Side-chain requirements for a nanobody against a clostridial carrier domain

A binder that covers a hydrophobic patch must also accommodate the polar groups around it, which give up water as the interface closes. The site studied here, on a carrier domain-containing protein from Clostridium, posed this problem on a largely helical surface, where aliphatic and aromatic side chains lay alongside an arginine and a glutamate. None of the nanobodies was made or assayed, and all structures and effects on binding were predictions.

The target sequence was: MENDRNNKELIKNEIAEVMDKLFNIQIDEESLDEPLLGKRLKLTARDLVYLYFEIKNIWNINISEESIISGKFHTINSIITLIQEN

The starting nanobody was: QVQLVESGGGLVQSGDSLRLSCTASGRDLRIVYMGWYRQAPGKRRELVADIIGSVLTSYADSVKGRFTISRDNTKDTVYLQMNSLKPEDTAVYYCNAISWDEPREYWGKGTQVTVSS

Structure prediction before any mutation:
Amino acid sequence: MENDRNNKELIKNEIAEVMDKLFNIQIDEESLDEPLLGKRLKLTARDLVYLYFEIKNIWNINISEESIISGKFHTINSIITLIQEN
Amino acid sequence: QVQLVESGGGLVQSGDSLRLSCTASGRDLRIVYMGWYRQAPGKRRELVADIIGSVLTSYADSVKGRFTISRDNTKDTVYLQMNSLKPEDTAVYYCNAISWDEPREYWGKGTQVTVSS
């Protein structure tokens, strides 16, 4: 049985679908390290909360509130890392 | 249930400052997000500023540089410092919160801010 949580490309593609579905944002390789709340991606803090809930639902994982508060949930790549570590 | 109580609204003159506060209270809920929205007569409710924890903030362009959101997580209280107020800032200001354990939105009853020229 494949370990889908360790497949970085599959995780990235699923996050890309979430970004499009929730925010109508198309991501590319240069956007993976952009701050989600930054000038390019322009998510609000509210958007970040709903992104978090969607990711928790898709991967059925328990990402801690501390990860969000500490800023570990600040780029698409950081989210990929959080998913891989669960 | 979460209850949100706003305070600090009032009538001020253009150029004045005001500080709004909102305290969330309830049992067995952790508040992950707090935000301020406003609604002027005949307009849609719009985001003013919001915050996750004490560090992740965002602002509407119309208030950036004039308003500052902050949060005291030990008391589940959010503040909005409003400097250089303009008549265009006149609105009912609503507190909003989202709980972590039950992804529900909660809204306060609002506090009126009126800025006269």

Residues were numbered sequentially along each chain, without an antibody numbering scheme. In the starting model, binder Tyr33, Ile52, Ile98 and Trp100 covered a patch that included target Ala45, Leu48, Val49, Tyr52 and Ile68. Binder Tyr37, Asp50, Asn96 and Glu105 made polar contacts with target Arg46, and binder Arg30 paired with target Glu65. Each design introduced one or more swaps into the parent sequence, meaning the best nanobody up to that point.

The first design, Ser99Ala/Pro103Gly, altered CDR3, where the proline rested against target Phe53 and the serine only grazed it. The pair was predicted to be neutral and was not kept. Both new residues made marginal contact with that ring, which suggested that the proline's packing contributed little.

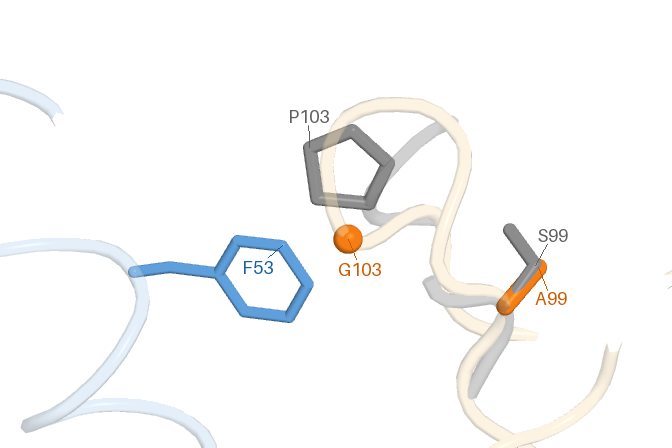
Ser99Ala/Pro103Gly beside target Phe53, with old side chains in gray, new ones in orange and target residues in blue. Each close-up shows one of several predicted models, with close polar atoms joined by dashes; the text goes by what most predictions agree on, which may be fewer bonds.

Leu56Phe replaced a CDR2 leucine that lay against Leu37 in a target loop. This design ranked lower than the parent sequence. The ring met target Ile69 instead, while the binder lost the Arg30 salt bridge and the packing of Leu47 and Asp50 against target Thr44 and Ala45. The larger side chain may have shifted the nanobody on the site.

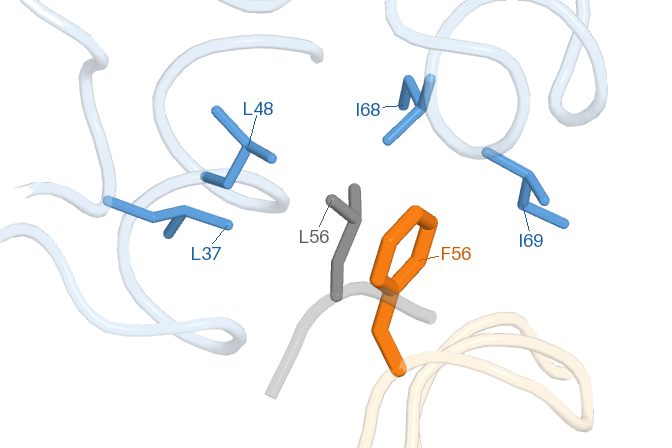
Leu56Phe with target Leu37, Leu48, Ile68 and Ile69.

Asp50Asn/Asn96Asp moved a negative charge from CDR2 to CDR3. Asp50 had touched target Ala45 and hydrogen-bonded to the backbone of target Arg46, a residue to which Asn96 also bonded. Predicted affinity was lower. Asp96 formed a salt bridge with the arginine, but Asn50 kept only glancing contacts, and binder Tyr37 lost its hydrogen bond. The new ion pair apparently did not repay these losses, although the swaps were not separated.

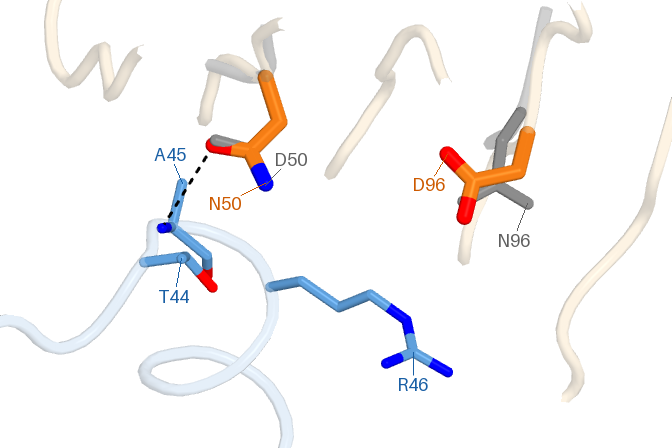
Asp50Asn/Asn96Asp with target Thr44, Ala45 and Arg46.

In CDR3, Glu105Ser shortened a residue that formed a salt bridge with target Arg46 and a hydrogen bond with target Tyr50. The design ranked about level with the parent sequence, which was retained. Serine scarcely reached the arginine, and the salt bridge from binder Arg30 also disappeared. These ion pairs may have been worth little more than the hydration they displaced.

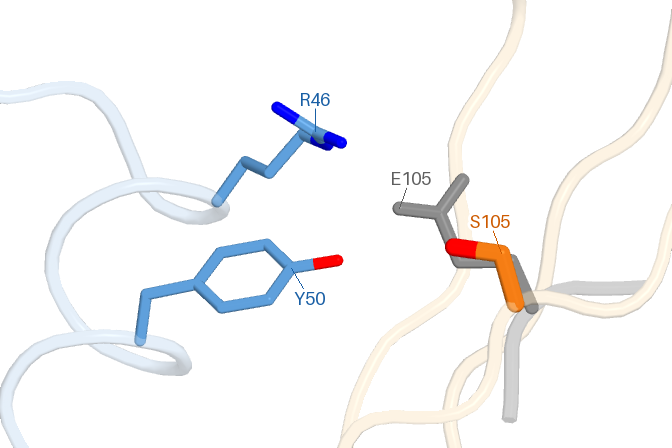
Glu105Ser with target Arg46 and Tyr50.

Ile52Phe enlarged a CDR2 residue seated among target Ala45, Leu48, Val49 and Ile68. It outperformed the parent sequence in silico and was carried forward. The ring preserved those contacts and extended to target Tyr52 and Phe73, while binder Lys75 gained a salt bridge with target Glu65. Phenylalanine probably filled the hydrophobic hollow more completely, reaching aromatic neighbours beyond the span of isoleucine.

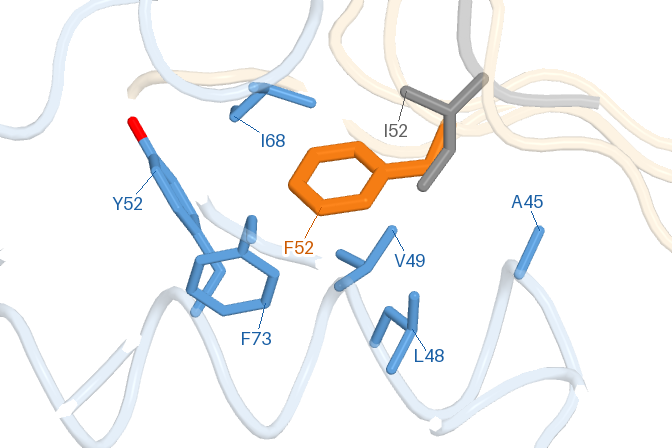
Ile52Phe among target Ala45, Leu48, Val49, Tyr52, Ile68 and Phe73.

Ile98Met/Ser99Thr changed adjacent CDR3 residues, of which the isoleucine now contacted target Val49 and the serine skimmed target Phe53. By the model, this design was more likely to bind, and both swaps entered the parent sequence. Met98 lay across target Arg46, Val49 and Tyr50, Thr99 stayed peripheral, and the salt bridge from binder Lys75 was lost. The longer, flexible methionine offered a plausible explanation, but neither swap was examined alone.

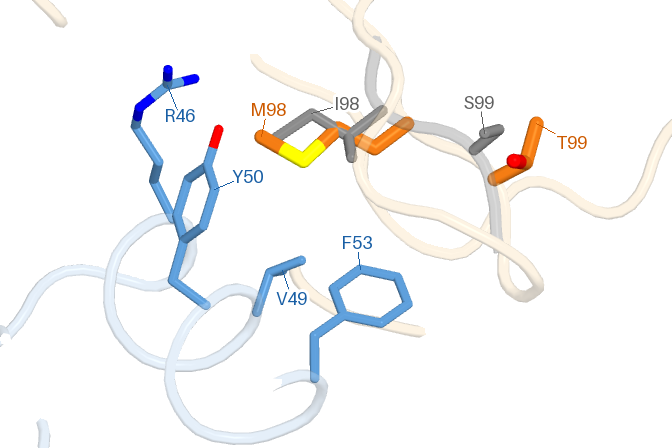
Ile98Met/Ser99Thr with target Arg46, Val49, Tyr50 and Phe53.

Thr57Met/Glu105Gln replaced a CDR2 threonine at the fringe of target Leu37 and the glutamate that engaged target Arg46 and Tyr50. Predicted affinity was essentially unchanged, and the swaps were set aside. Methionine remained at the fringe, while glutamine hydrogen-bonded to both of the glutamate's partners. As with serine, the charge at position 105 appeared dispensable.

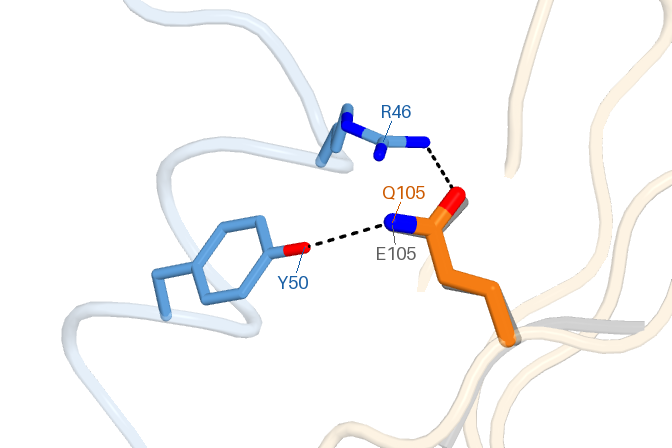
Glu105Gln with target Arg46 and Tyr50.

Tyr33Leu exchanged the CDR1 ring that covered target Ala45, Arg46 and Val49 for a branched aliphatic group. The swap was predicted to be strongly deleterious. Leucine touched the same residues, though binder Met98 lost contact with the arginine. These contacts hardly explained so large an effect; the flat ring may have fitted more closely or supported its neighbours.

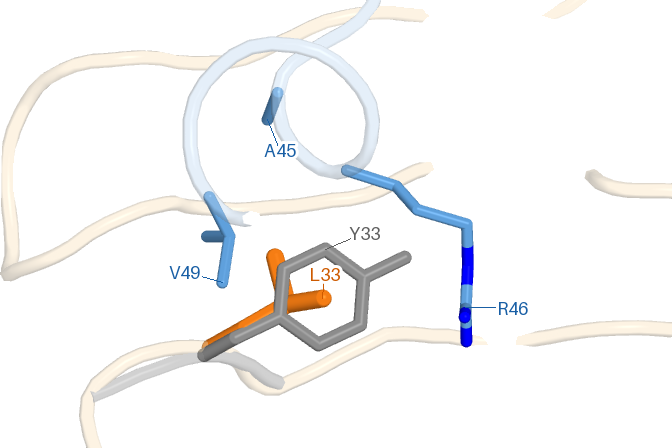
Tyr33Leu with target Ala45, Arg46 and Val49.

Tyr33Arg/Trp100Asp put charges in place of that tyrosine and of the CDR3 tryptophan lying against target Tyr52, Glu65 and Ile68. The design underperformed in silico. Arg33 brought a positive charge close to target Arg46, which lost its hydrogen bonds with binder Tyr37 and Asn96. Asp100 still met target Tyr52 and gained a backbone hydrogen bond with target Lys56, but gave up the tryptophan's other contacts. Repulsion and reduced aromatic surface could each have contributed.

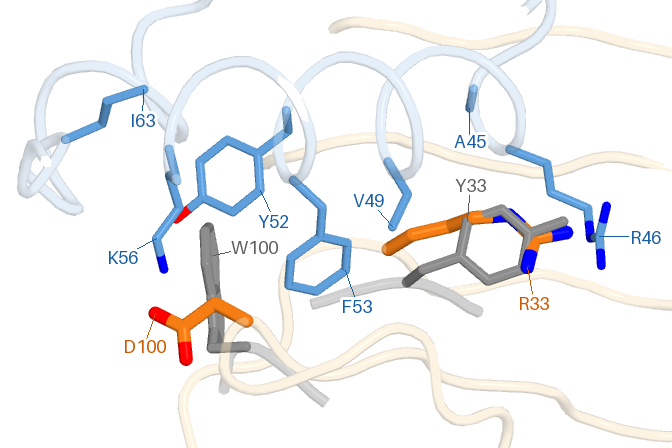
Tyr33Arg/Trp100Asp with target Ala45, Arg46, Val49, Tyr52, Phe53 and Lys56.

With Asn96Trp, a bulky indole replaced the small CDR3 amide that hydrogen-bonded to target Arg46. The design ranked far lower. Tryptophan leaned against the arginine without that bond, and binder Met98 traded its contact with the arginine for one with target Phe53. The polar surroundings of the arginine were probably too confined for so large a group.

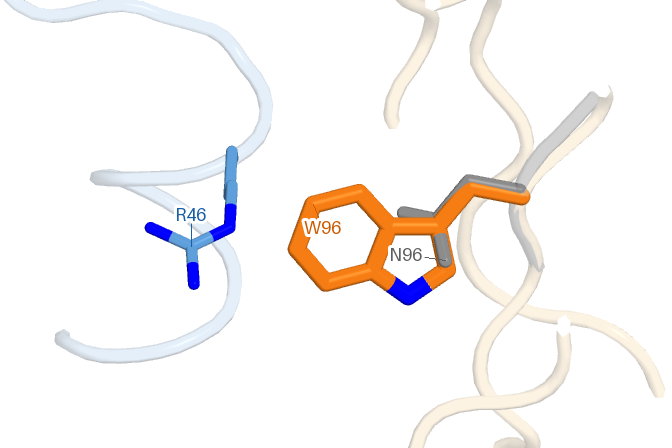
Asn96Trp beside target Arg46.

Asp50Tyr replaced the CDR2 carboxylate that, in this parent sequence, hydrogen-bonded to the backbone of target Ala45 and Arg46. Binding was much less likely, by the model. No reliable arrangement of the complex emerged, so new contacts could not be assigned. A short carboxylate suits backbone amide groups, and tyrosine presumably could not take its place so close to the target's main chain.

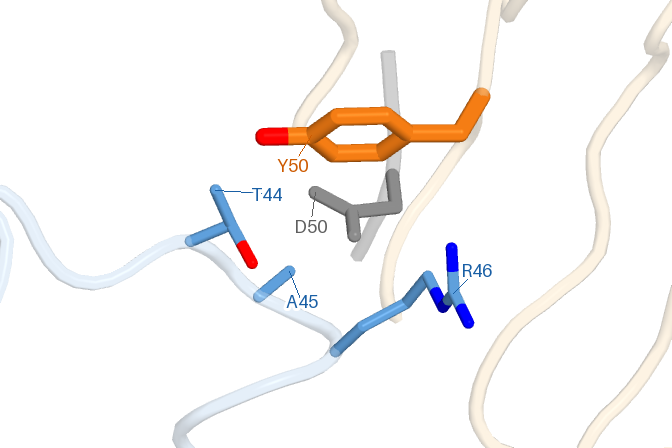
Asp50Tyr with target Thr44, Ala45 and Arg46.

Tyr33Asn/Glu105Gln substituted amides for the ring over target Ala45, Arg46 and Val49 and for the glutamate bonded to target Arg46 and Tyr50. Predicted affinity was far lower. Asn33 retained only the valine contact, whereas Gln105 still hydrogen-bonded to both partners. Because Glu105Gln had been tolerated in an earlier pair, loss of the tyrosine was the likelier cause.

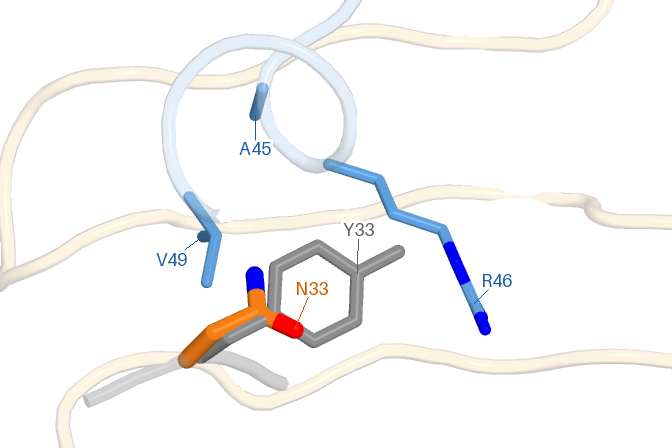
Tyr33Asn with target Ala45, Arg46 and Val49.

Tyr33Asp placed a negative charge where the same ring had met target Arg46 and its neighbours. It ranked lower than the parent sequence. Asp33 kept contact with target Val49, and both it and binder Asp50 formed salt bridges with the arginine, but the ring's contact with target Ala45 and the hydrogen bond from binder Tyr37 were lost. Charge pairing seemed to compensate only partly for the missing ring.

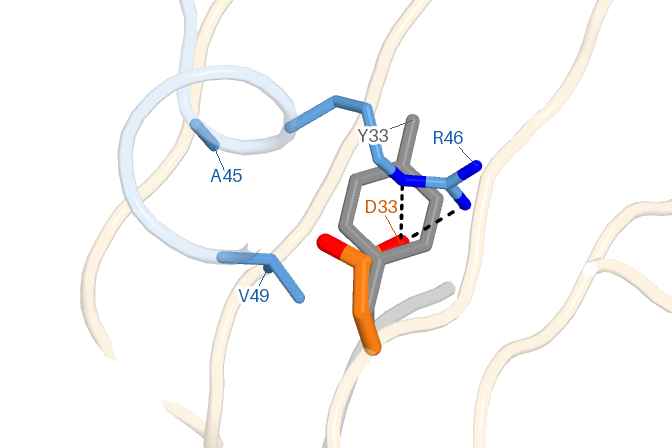
Tyr33Asp with target Ala45, Arg46 and Val49.

Trp100Phe reduced the size of the CDR3 aromatic residue that contacted target Tyr52, Glu65 and Ile68. The swap was predicted to be beneficial and joined the parent sequence. Phe100 kept these partners and added target Ile69, whose backbone now hydrogen-bonded to that of binder Ser54. Binder Leu56 left target Leu37 for Gly71 and His74, and binder Asn96 lost its bond to target Arg46. The smaller ring may have let CDR2 settle closer to this side of the site.

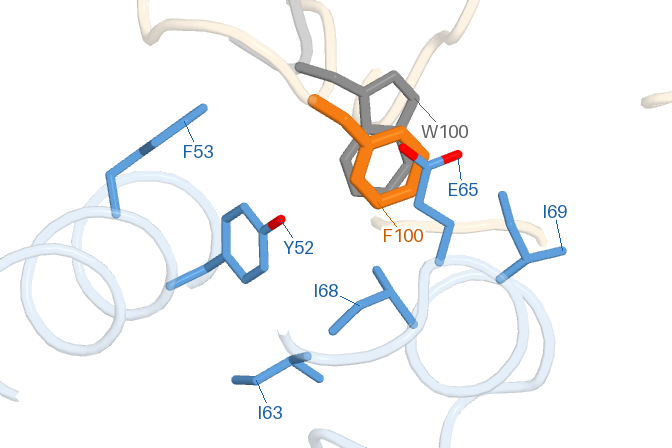
Trp100Phe with target Tyr52, Phe53, Ile63, Glu65, Ile68 and Ile69.

Phe52Trp enlarged the CDR2 ring enclosed by target Ala45, Leu48, Val49, Tyr52, Ile68 and Phe73. In silico, it underperformed by a wide margin. The indole kept all of these contacts except the alanine, but binder Ser54 lost its backbone bond and binder Leu56 returned to target Leu37. Tryptophan probably overfilled a hollow that isoleucine had underfilled, displacing the rest of the loop.

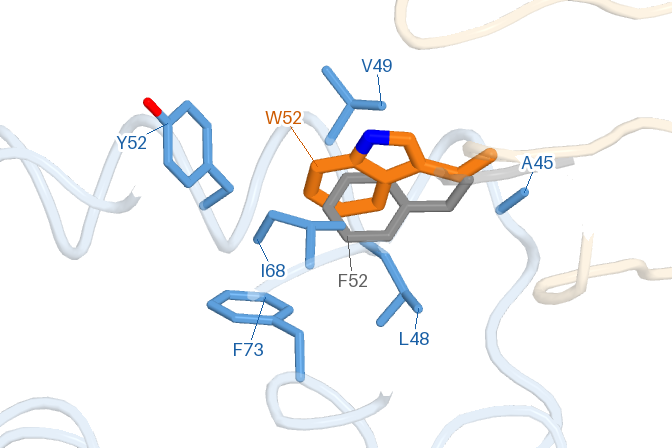
Phe52Trp among target Ala45, Leu48, Val49, Tyr52, Ile68 and Phe73.

Leu56Gly/Ser58Pro also changed CDR2, where the leucine contacted target Leu48, Gly71 and His74, and the serine touched target Thr44 and hydrogen-bonded to the backbone of target Ala45. Together the swaps were predicted to be highly deleterious. Both new residues merely brushed target Leu37, and the backbone bond from binder Ser54 vanished. Glycine lacks a side chain and proline a hydroxyl, and either might also have reshaped the loop, so their shares of the effect remained unresolved.

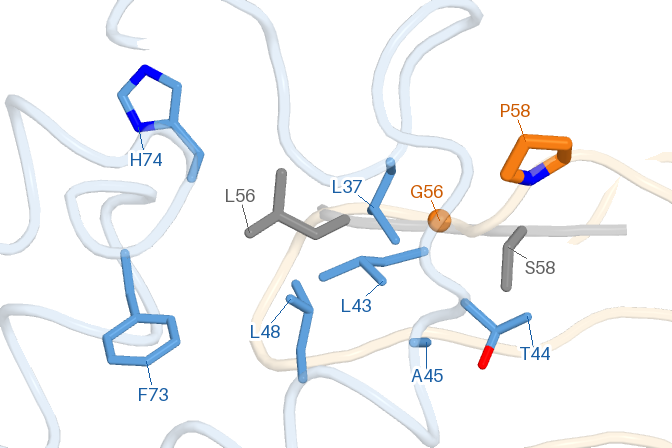
Leu56Gly/Ser58Pro with target Leu37, Leu43, Thr44, Ala45, Leu48, Phe73 and His74.

Tyr33Ile introduced a beta-branched side chain at the CDR1 position covering target Ala45, Arg46 and Val49. This design ranked much lower. Isoleucine reached the same residues, but binder Asp50 no longer lay against target Ala45, nor binder Phe52 against target Tyr52. Taken with the leucine variant, the result implied that hydrophobic contact alone could not reproduce the fit of tyrosine.

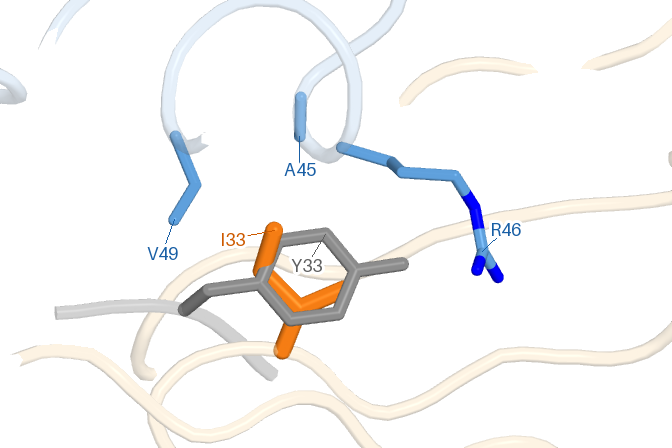
Tyr33Ile with target Ala45, Arg46 and Val49.

Asp50Gln lengthened and neutralized the CDR2 residue that touched target Ala45 and bonded to the backbone of target Arg46. The model made this design far less likely to bind. Glutamine contacted target Thr44 and Ala45 and bonded to the alanine's backbone instead, while binder Tyr33 lost target Val49 and binder Phe52 lost target Tyr52. Considered alongside the asparagine and tyrosine variants, this suggested that both the short reach and the charge of aspartate mattered.

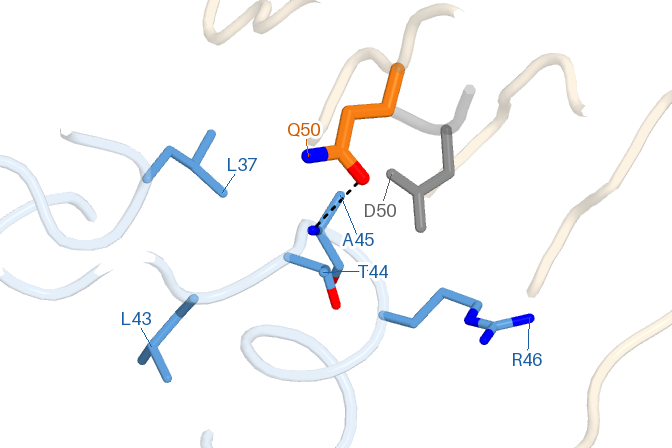
Asp50Gln with target Leu37, Leu43, Thr44, Ala45 and Arg46.

The best design overall carried Ile52Phe/Ile98Met/Ser99Thr/Trp100Phe. It ranked far higher than the starting nanobody, and its interface was predicted with confidence.

Its sequence was: QVQLVESGGGLVQSGDSLRLSCTASGRDLRIVYMGWYRQAPGKRRELVADIFGSVLTSYADSVKGRFTISRDNTKDTVYLQMNSLKPEDTAVYYCNAMTFDEPREYWGKGTQVTVSS

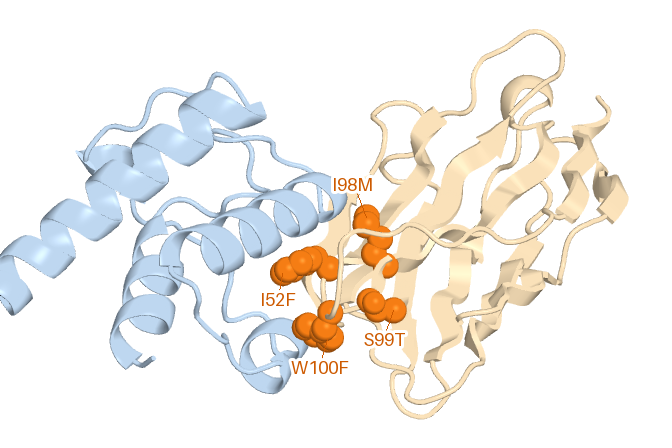
The whole final complex, with the target in pale blue, the binder in pale orange and the side chains that differ from the start as orange spheres.

The predictions favored a binder that covered the hydrophobic patch with aromatic rings of matched size. Tyr33, over target Ala45, Arg46 and Val49, was preferred to every aliphatic, polar or charged replacement tried. Phenylalanine suited binder position 52 better than isoleucine or tryptophan, and position 100 better than tryptophan. Met98 and Thr99 were favored as a pair, with the methionine resting on target Val49 in the final model.

Around target Thr44, Ala45 and Arg46, the predictions favored short polar side chains on the binder: aspartate at 50, asparagine over tryptophan at 96 and, on the evidence of a paired swap, serine at 58. Leucine was the best residue tried at binder position 56, whereas positions 57, 103 and 105 tolerated the changes made. The changes to avoid, by the model, were removing the ring at 33, adding bulk at 50 or 96, exceeding the size of phenylalanine at 52, and giving up close packing or backbone hydrogen bonds for an extra salt bridge to target Arg46.